# Pairing a minibinder with a strand of an acyl-CoA thioesterase

An exposed β-strand poses two chemical problems at once. Its backbone needs hydrogen-bond partners in the correct register, while the surrounding side chains mix nonpolar patches with charges that are costly to bury. Such a site occurs on an acyl-CoA thioesterase from Pseudomonadota, possibly represented here by a single domain.

Target sequence: MDAYGHLNNTLYFRFFEQARVEWIEQLGFPVRSEAESGPVIIHADCTFLIPVNYPATAEVRLYAGRPGRSSLMTWYELYVEGDERMYASGSAKVVWMHVETGKSAPLPDSVRALFPD

Starting binder: SIAKELEKAVKKGYPYLILYIRISVEKFEKLERMMEEAEKEVKKEVEKLKGLSKKEKEKLVAAILAALKREALAKMIAKGEAEIEVNLGKNQ

In silico complex, binder last:
């Protein structure tokens, strides 16, 4: 909570990250897996539309698409329970990278299969 | 803007996954602060271990912290303080 009693701007990114981690774990890539490659964020942004006042229950929705050879776009919306207005939106570009070298790696087949086109 | 990009992706029929997390802001903020403190303690304990490289220690720290956070979130879900729902596939 910031000095004005609102949700701290850095916590929005933590909400988005939590959604992303949960999704990627459900796809079979738990955080710190033994796989040779793993997801890394190379860009993230957030637009703060309406300040969140405490107390509140946040609802975060995660979207994914635009797969490339090694990359994937994710998008986020944040709502507050009881209110239809969108409080924040965000995006993050995810790249699969080889753990040992730090160089980009192809999207895993299981991830690419989620986007058949 | 990001909202416009999302709208364009949906209108073009990009496949997307909707994952939903509902959680008390206050309790999530407490969890994040607890995790920051836990990181300090876990790093200190893992640093004492012998026979592990720096990379191996970093990997172990991350794994322990992920497990601790997953356990804390599971307890919040069991108490009705959080909810996570995953839709892994587009549908027809």
């Amino acid at each position: 909570m910031d000095a004005y009693g609102h949700l701290n701007n850095t916590l929005y990114f933590r909400f988005f990250e939590q959604a992303r981690v949960e999704w990627i774990e459900q796809l079979g890539f738990p955080v710190r897996s033994e796989a040779e490659s793993g997801p890394v964020i190379i860009h993230a942004d957030c637009t703060f539309l309406i300040p969140v006042n405490y107390p509140a229950t946040a609802e975060v929705r995660l979207y994914a698409g635009r797969p490339g050879r090694s990359s994937l776009m994710t998008w986020y919306e944040l709502y507050v329970e009881g209110d239809e207005r969108m409080y924040a939106s965000g995006s993050a570009k995810v790249v699969w990278m080889h753990v040992e070298t730090g160089k980009s790696a192809p999207l895993p087949d299981s991830v690419r299969a989620l986007f058949p086109d | 803007s990001i909202a416009k990009e999302l709208e364009k992706a949906v209108k073009k029929g990009y496949p997307y996954l909707i994952l939903y997390i509902r959680i008390s802001v206050e309790k999530f903020e407490k969890l994040e602060r607890m995790m920051e403190e836990a990181e300090k303690e876990v790093k200190k304990e893992v640093e004492k271990l012998k026979g592990l490289s720096k990379k191996e220690k970093e990997k172990l720290v991350a794994a322990i912290l992920a497990a601790l956070k997953r356990e804390a979130l599971a307890k919040m879900i069991a108490k009705g303080e959080a909810e996570i729902e995953v839709n892994l596939g587009k549908n027809q």

Strand 1 of this 92-residue binder pairs with the target strand around A58 to L62, with helices 2 and 3 and a second strand alongside. All structures and outcomes come from computation, and none has been measured. Mutations are always in the binder, and each variant is compared with the parent sequence, the best design at that point.

## Helices and loop around the paired strand

Binding with E26->L is predicted to hold. The glutamate in helix 2 rests against target Y54 and P55, whereas leucine keeps only Y54. A nonpolar side chain apparently offers no advantage here, and the parent sequence stays.

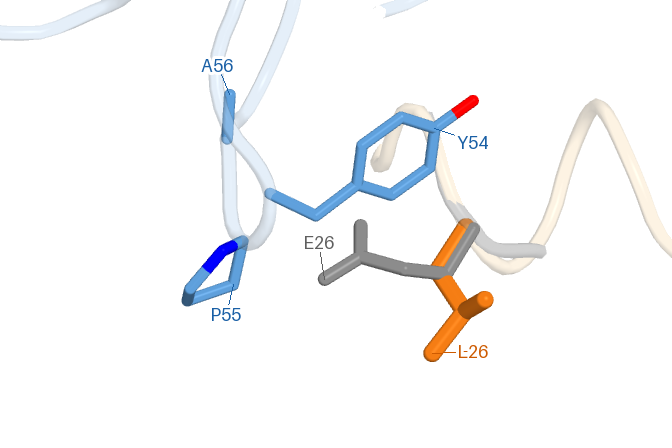
E26->L beside target Y54, P55 and A56, with the old side chain gray, the new one orange and target residues blue, as in all close-ups. Each close-up shows one of several predicted models, with close polar atoms joined by dashes; the discussion ignores those that don't recur across predictions.

A62->E + R70->E + L73->Y, all in helix 3, is likely detrimental to binding and is dropped. Position 62 makes no lasting contact either way, and tyrosine lies on target Q18 as leucine does. Position 70 trades its salt bridge to target E25 for one to R32, leaving two carboxylates close together. That repulsion may contribute, as may the loss of binder K69's hydrogen bond to Q18.

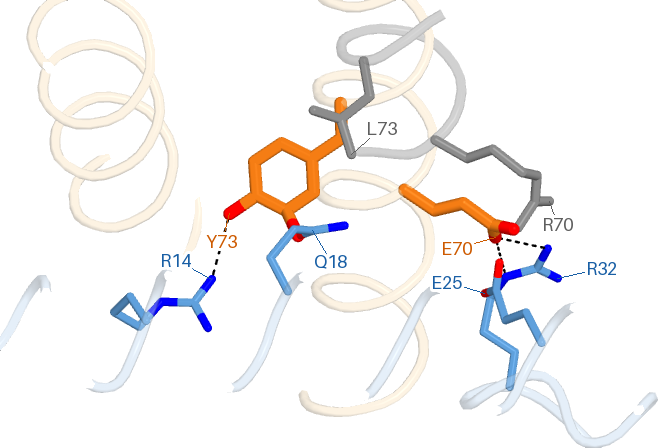
L73->Y and R70->E with target R14, Q18, E25 and R32.

Computationally, the binder carrying E26->D binds comparably to the parent sequence, which is retained. The shorter acid, like leucine, keeps target Y54 and gives up P55, suggesting that the P55 contact is dispensable.

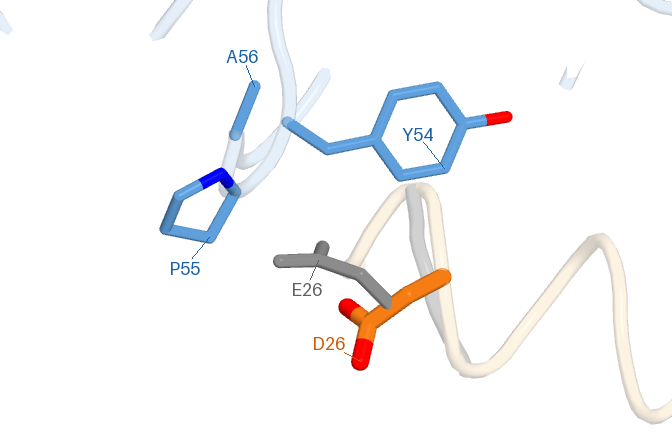
E26->D beside target Y54, P55 and A56.

If A62->K + K90->V is tested, it should come out level with the parent sequence, so neither mutation is kept. Lysine 62 only grazes target V31, and valine in the loop loses the contact of binder K90 with target P116. Both positions appear peripheral.

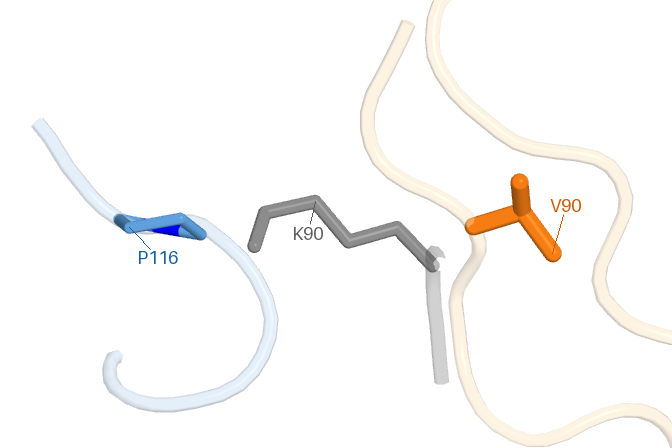
K90->V near target P116.

## Strand 1 and its flanks

The Y16->I + I18->A change is predicted to help binding and becomes the parent sequence. Binder Y16 and I18 lie against target A64 and Y63, respectively. Isoleucine 16 adds a backbone hydrogen bond to A64 and reaches L114 and F115, while alanine 18 moves onto W23 and L62 and bonds to the L62 backbone. The pair seems to let the strands close over a longer stretch, although their separate contributions are unknown.

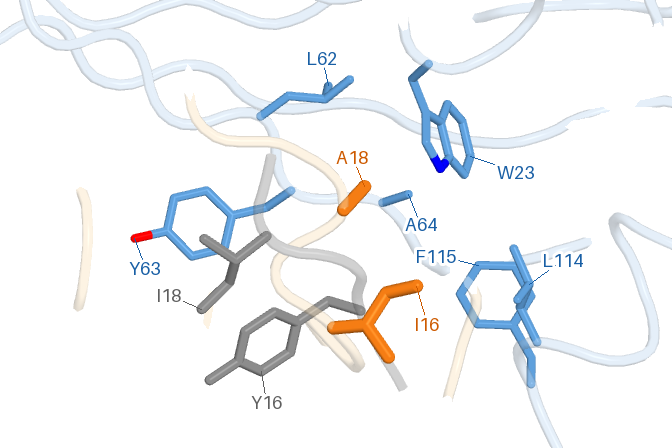
Y16->I + I18->A among target W23, L62, Y63, A64, L114 and F115.

Binding with R70->N is expected to be unchanged, and it is not adopted. In this parent the arginine only brushes target E25, to which asparagine donates a hydrogen bond. A neutral polar group evidently serves as well as a positive charge.

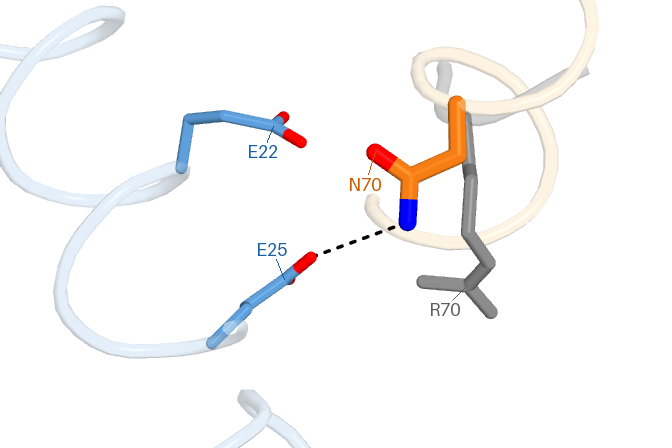
R70->N near target E22 and E25.

E32->K + G89->F is likely unfavorable for binding and is set aside. Binder E32, in helix 2, lies on target L11 and R14 and forms a salt bridge with the arginine. Lysine scarcely reaches either, plausibly because R14 repels it. Phenylalanine in the loop loses glycine's faint contact with target L114, and its share of the decline is unresolved.

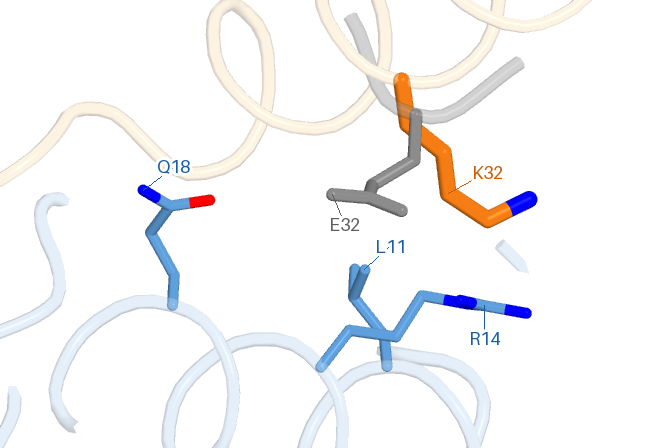
E32->K with target L11, R14 and Q18.

In the model, the binder carrying K12->W + L19->W binds about as well as the parent sequence, which stays. Tryptophan 12 brings a previously unengaged position in helix 1 onto target Y63, W75 and E77. Tryptophan 19 keeps leucine's contacts with target A19, E22, W23 and L62 and adds Q26. The contacts do not explain why this extra packing brings no gain.

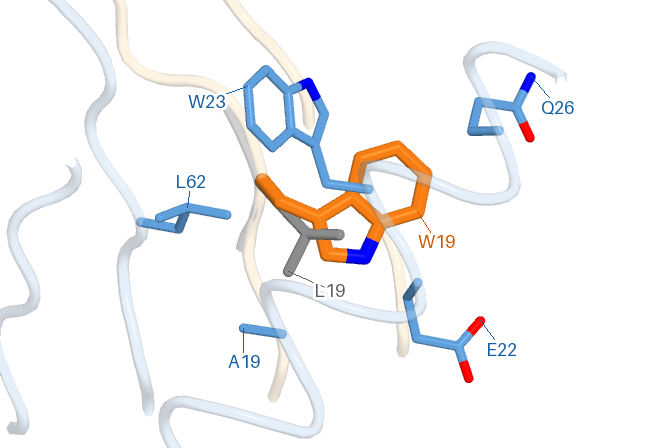
L19->W against target A19, E22, W23, Q26 and L62.

## Helix 2 and the surface around target Y54

If V25->P + G89->Y is tested, it should fall far behind the parent sequence, and it is discarded. Binder V25 sits among target F15, Y54, A56 and A58 and forms a backbone hydrogen bond with A56. Proline keeps the packing and adds L7 but, having no amide hydrogen, loses that bond. This is a probable cause, though not an isolated one, since tyrosine 89 also enters, without a stable target contact.

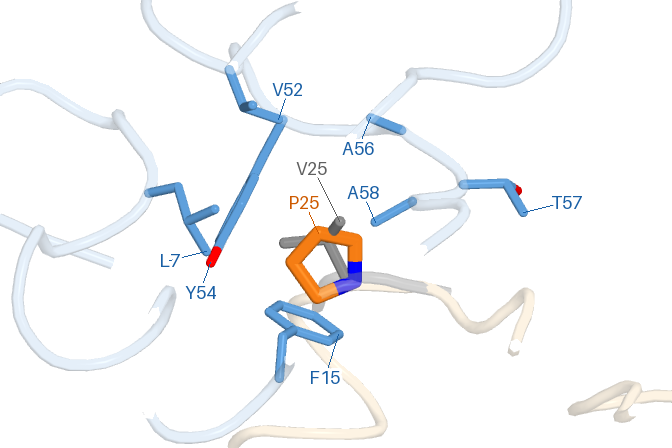
V25->P among target L7, F15, Y54, A56 and A58.

The F28->W + E29->P change is predicted to hurt binding severely and is also discarded. Binder F28 covers target L11, R14, F15 and Q18, but the larger tryptophan retains only F15 and Q18. Binder E29 hydrogen-bonds to target Y54 and the M1 backbone and rests on L11, all of which proline forfeits. Proline may also distort the helix, so poor fit, lost bonds and backbone strain could each contribute.

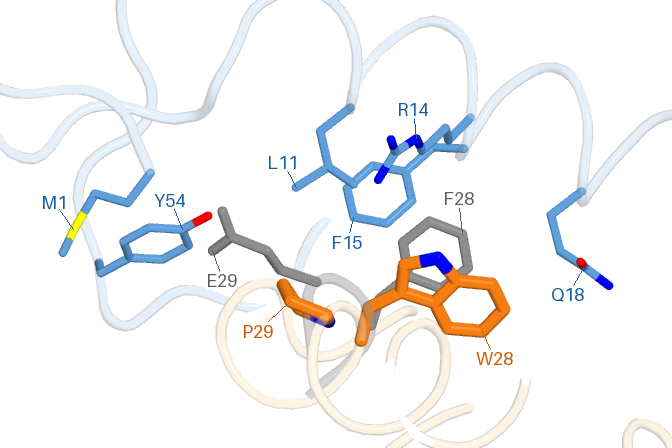
F28->W + E29->P with target M1, L11, R14, F15, Q18 and Y54.

## Strand 1 side chains and their neighbours

Binding with A18->F + G89->D is predicted to stay level, leaving the parent sequence in place. Phenylalanine preserves the backbone bond to target L62 and extends from W23 to A64, L114 and F115. Meanwhile binder I16 loses L114 and binder L19 loses its packing on L62, so contacts seem merely redistributed. Aspartate 89 finds no partner.

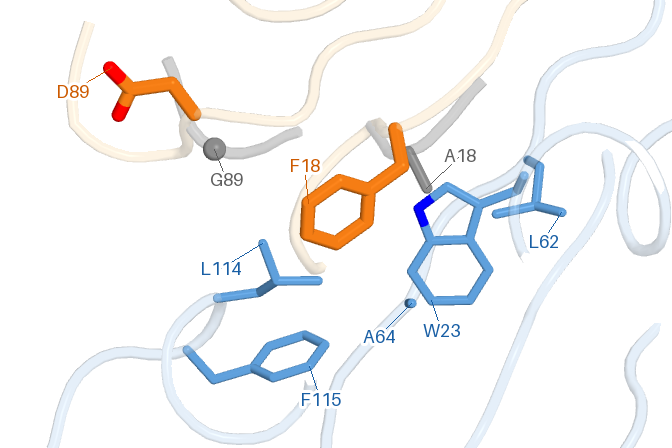
A18->F + G89->D near target W23, L62, A64, L114 and F115.

I21->M is likely beneficial for binding and is carried forward. Isoleucine lies on target Q18 and A19. Methionine keeps Q18 and the backbone bond to V60, and exchanges A19 for packing on F15 and V60. Its longer, unbranched chain probably fits this nonpolar recess better, and here the gain belongs to a single mutation.

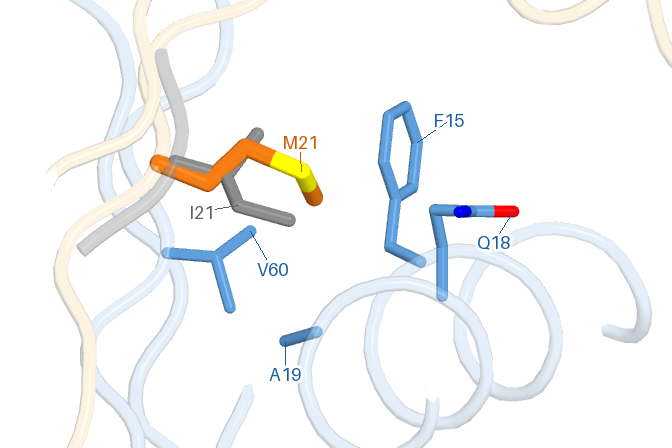
I21->M among target F15, Q18, A19 and V60.

Computationally, the binder carrying L19->V + E32->V binds more favorably than the parent sequence and replaces it. Valine 19, well suited to a strand, keeps target A19, W23 and L62 but releases E22, which binder V86 now contacts. Valine 32 gives up the salt bridge to target R14 while packing on both R14 and L11. That bridge is therefore dispensable in this pairing, though either valine could supply the gain.

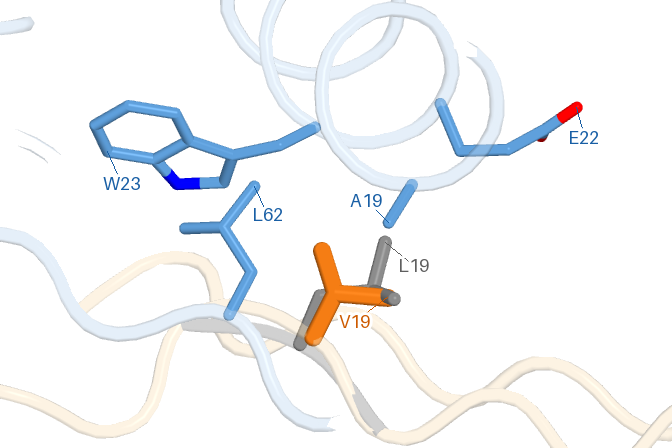
L19->V against target A19, E22, W23 and L62.

If I2->E + I16->L is tested, it should match the parent sequence, which is kept. Binder I2, in helix 1, skims the target sheet around D45 and W75, and glutamate makes no lasting contact there. Leucine 16 loses packing on target A64 but preserves the backbone bond to it and the contacts with L114 and F115, which may be what matters.

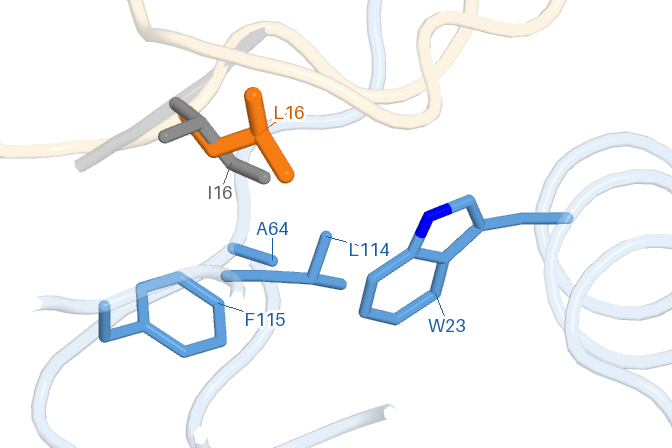
I16->L with target W23, A64, L114 and F115.

The I2->Q + G89->W change is predicted to be neutral for binding and is not retained. Glutamine firms up isoleucine's loose contact, hydrogen-bonding to target D45 and lying against G90 and S91, perhaps too near solvent to add much. Tryptophan 89 engages nothing, which suggests that bulk in this loop does not by itself explain the earlier losses.

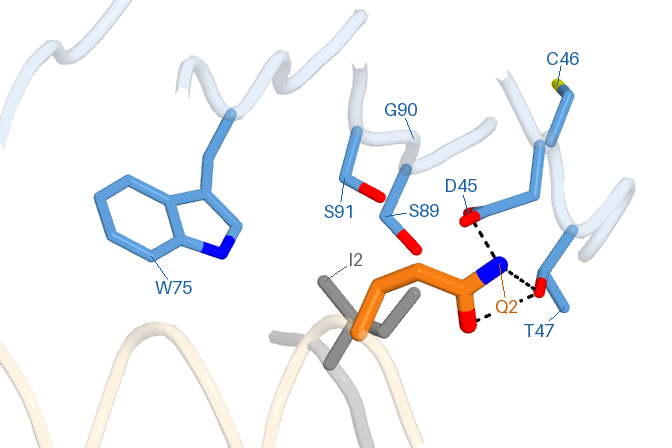
I2->Q near target D45, W75, S89, G90 and S91.

## Helix 3 and the entry to strand 1

Binding with L73->V is expected to hold, and the parent sequence stands. Leucine rests on target Q18, while the shorter valine only brushes Q18 and E22. Binder K69 gains a salt bridge to target E17, which may offset the looser packing.

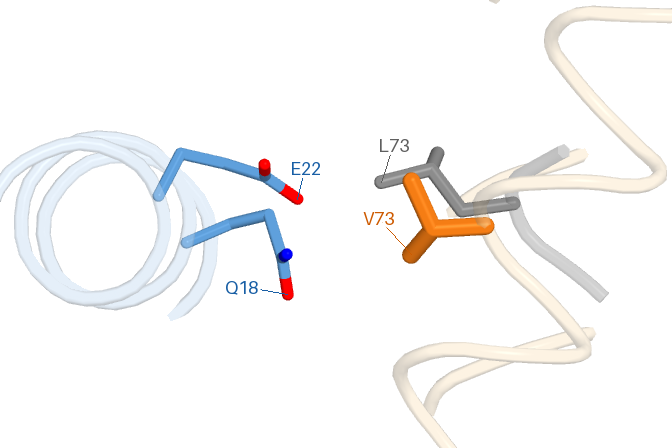
L73->V beside target Q18 and E22.

Y14->E + L73->V is likely advantageous for binding and becomes the parent sequence. Valine behaves as before, and since it is neutral alone, the gain points to glutamate 14 or to the combination. This loop position goes from no stable contact to a marginal one with target F115, too little to explain the result. Elsewhere, binder K55 pairs with target E100, and binder K59 and A63 settle on target S33.

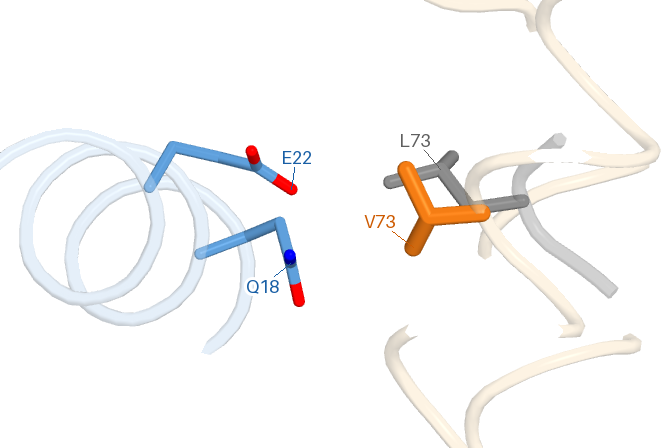
L73->V with target Q18 and E22.

In the model, the binder carrying P15->A + I16->W + K59->R binds better than the parent sequence and is adopted. Alanine keeps proline's contact with target W75 and may relax the start of strand 1. Tryptophan retains the backbone bond to target A64 but packs only on F115, leaving A64 and L114. Arginine preserves lysine's contacts with target S33 and V99 and takes over the E100 salt bridge from binder K55. Binder I2 also settles onto the target sheet. No variant separates the three mutations.

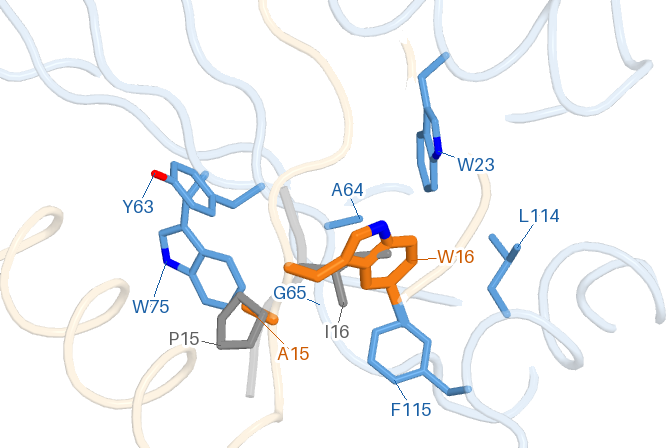
I16->W and P15->A with target Y63, A64, W75, L114 and F115.

## What the target asks of a binder

The best design carries Y14->E + P15->A + Y16->W + I18->A + L19->V + I21->M + E32->V + K59->R + L73->V. Its modelled interface is confident, and it is predicted to bind far better than the starting binder.

Final binder: SIAKELEKAVKKGEAWLAVYMRISVEKFEKLVRMMEEAEKEVKKEVEKLKGLSKKEKERLVAAILAALKREAVAKMIAKGEAEIEVNLGKNQ

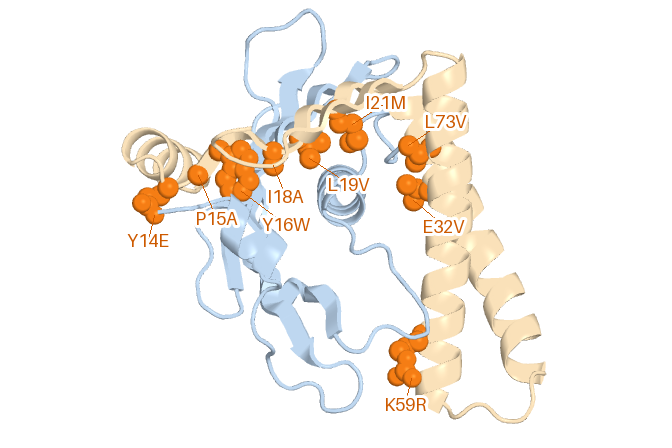
The final complex, with the target pale blue, the binder pale orange and side chains that differ from the start as orange spheres.

The predictions favor extended backbone pairing, with binder positions 16, 18, 19, 21, 23 and 25 bonded along target A64 to A56. Their side chains are best nonpolar: a large one at 16 against target F115, alanine or phenylalanine at 18 and valine at 19 against W23, and methionine at 21 against F15 and V60. In helix 2, the models favor keeping V25, F28 and the hydrogen-bonding E29, while valine suits position 32 beside target L11 and R14.

Around this core, the final model pairs binder E14 with target R66, binder E36 with target R14, and binder R59 with target E100. Position 70 accepts arginine or asparagine opposite target E25.

The predictions argue against proline at 25 or 29, tryptophan at 28, and like charges facing target R14 or E25, although each appears only alongside other mutations. Added bulk at 12, 19 or 89 brings no predicted benefit, so more contact alone is a poor guide at this site.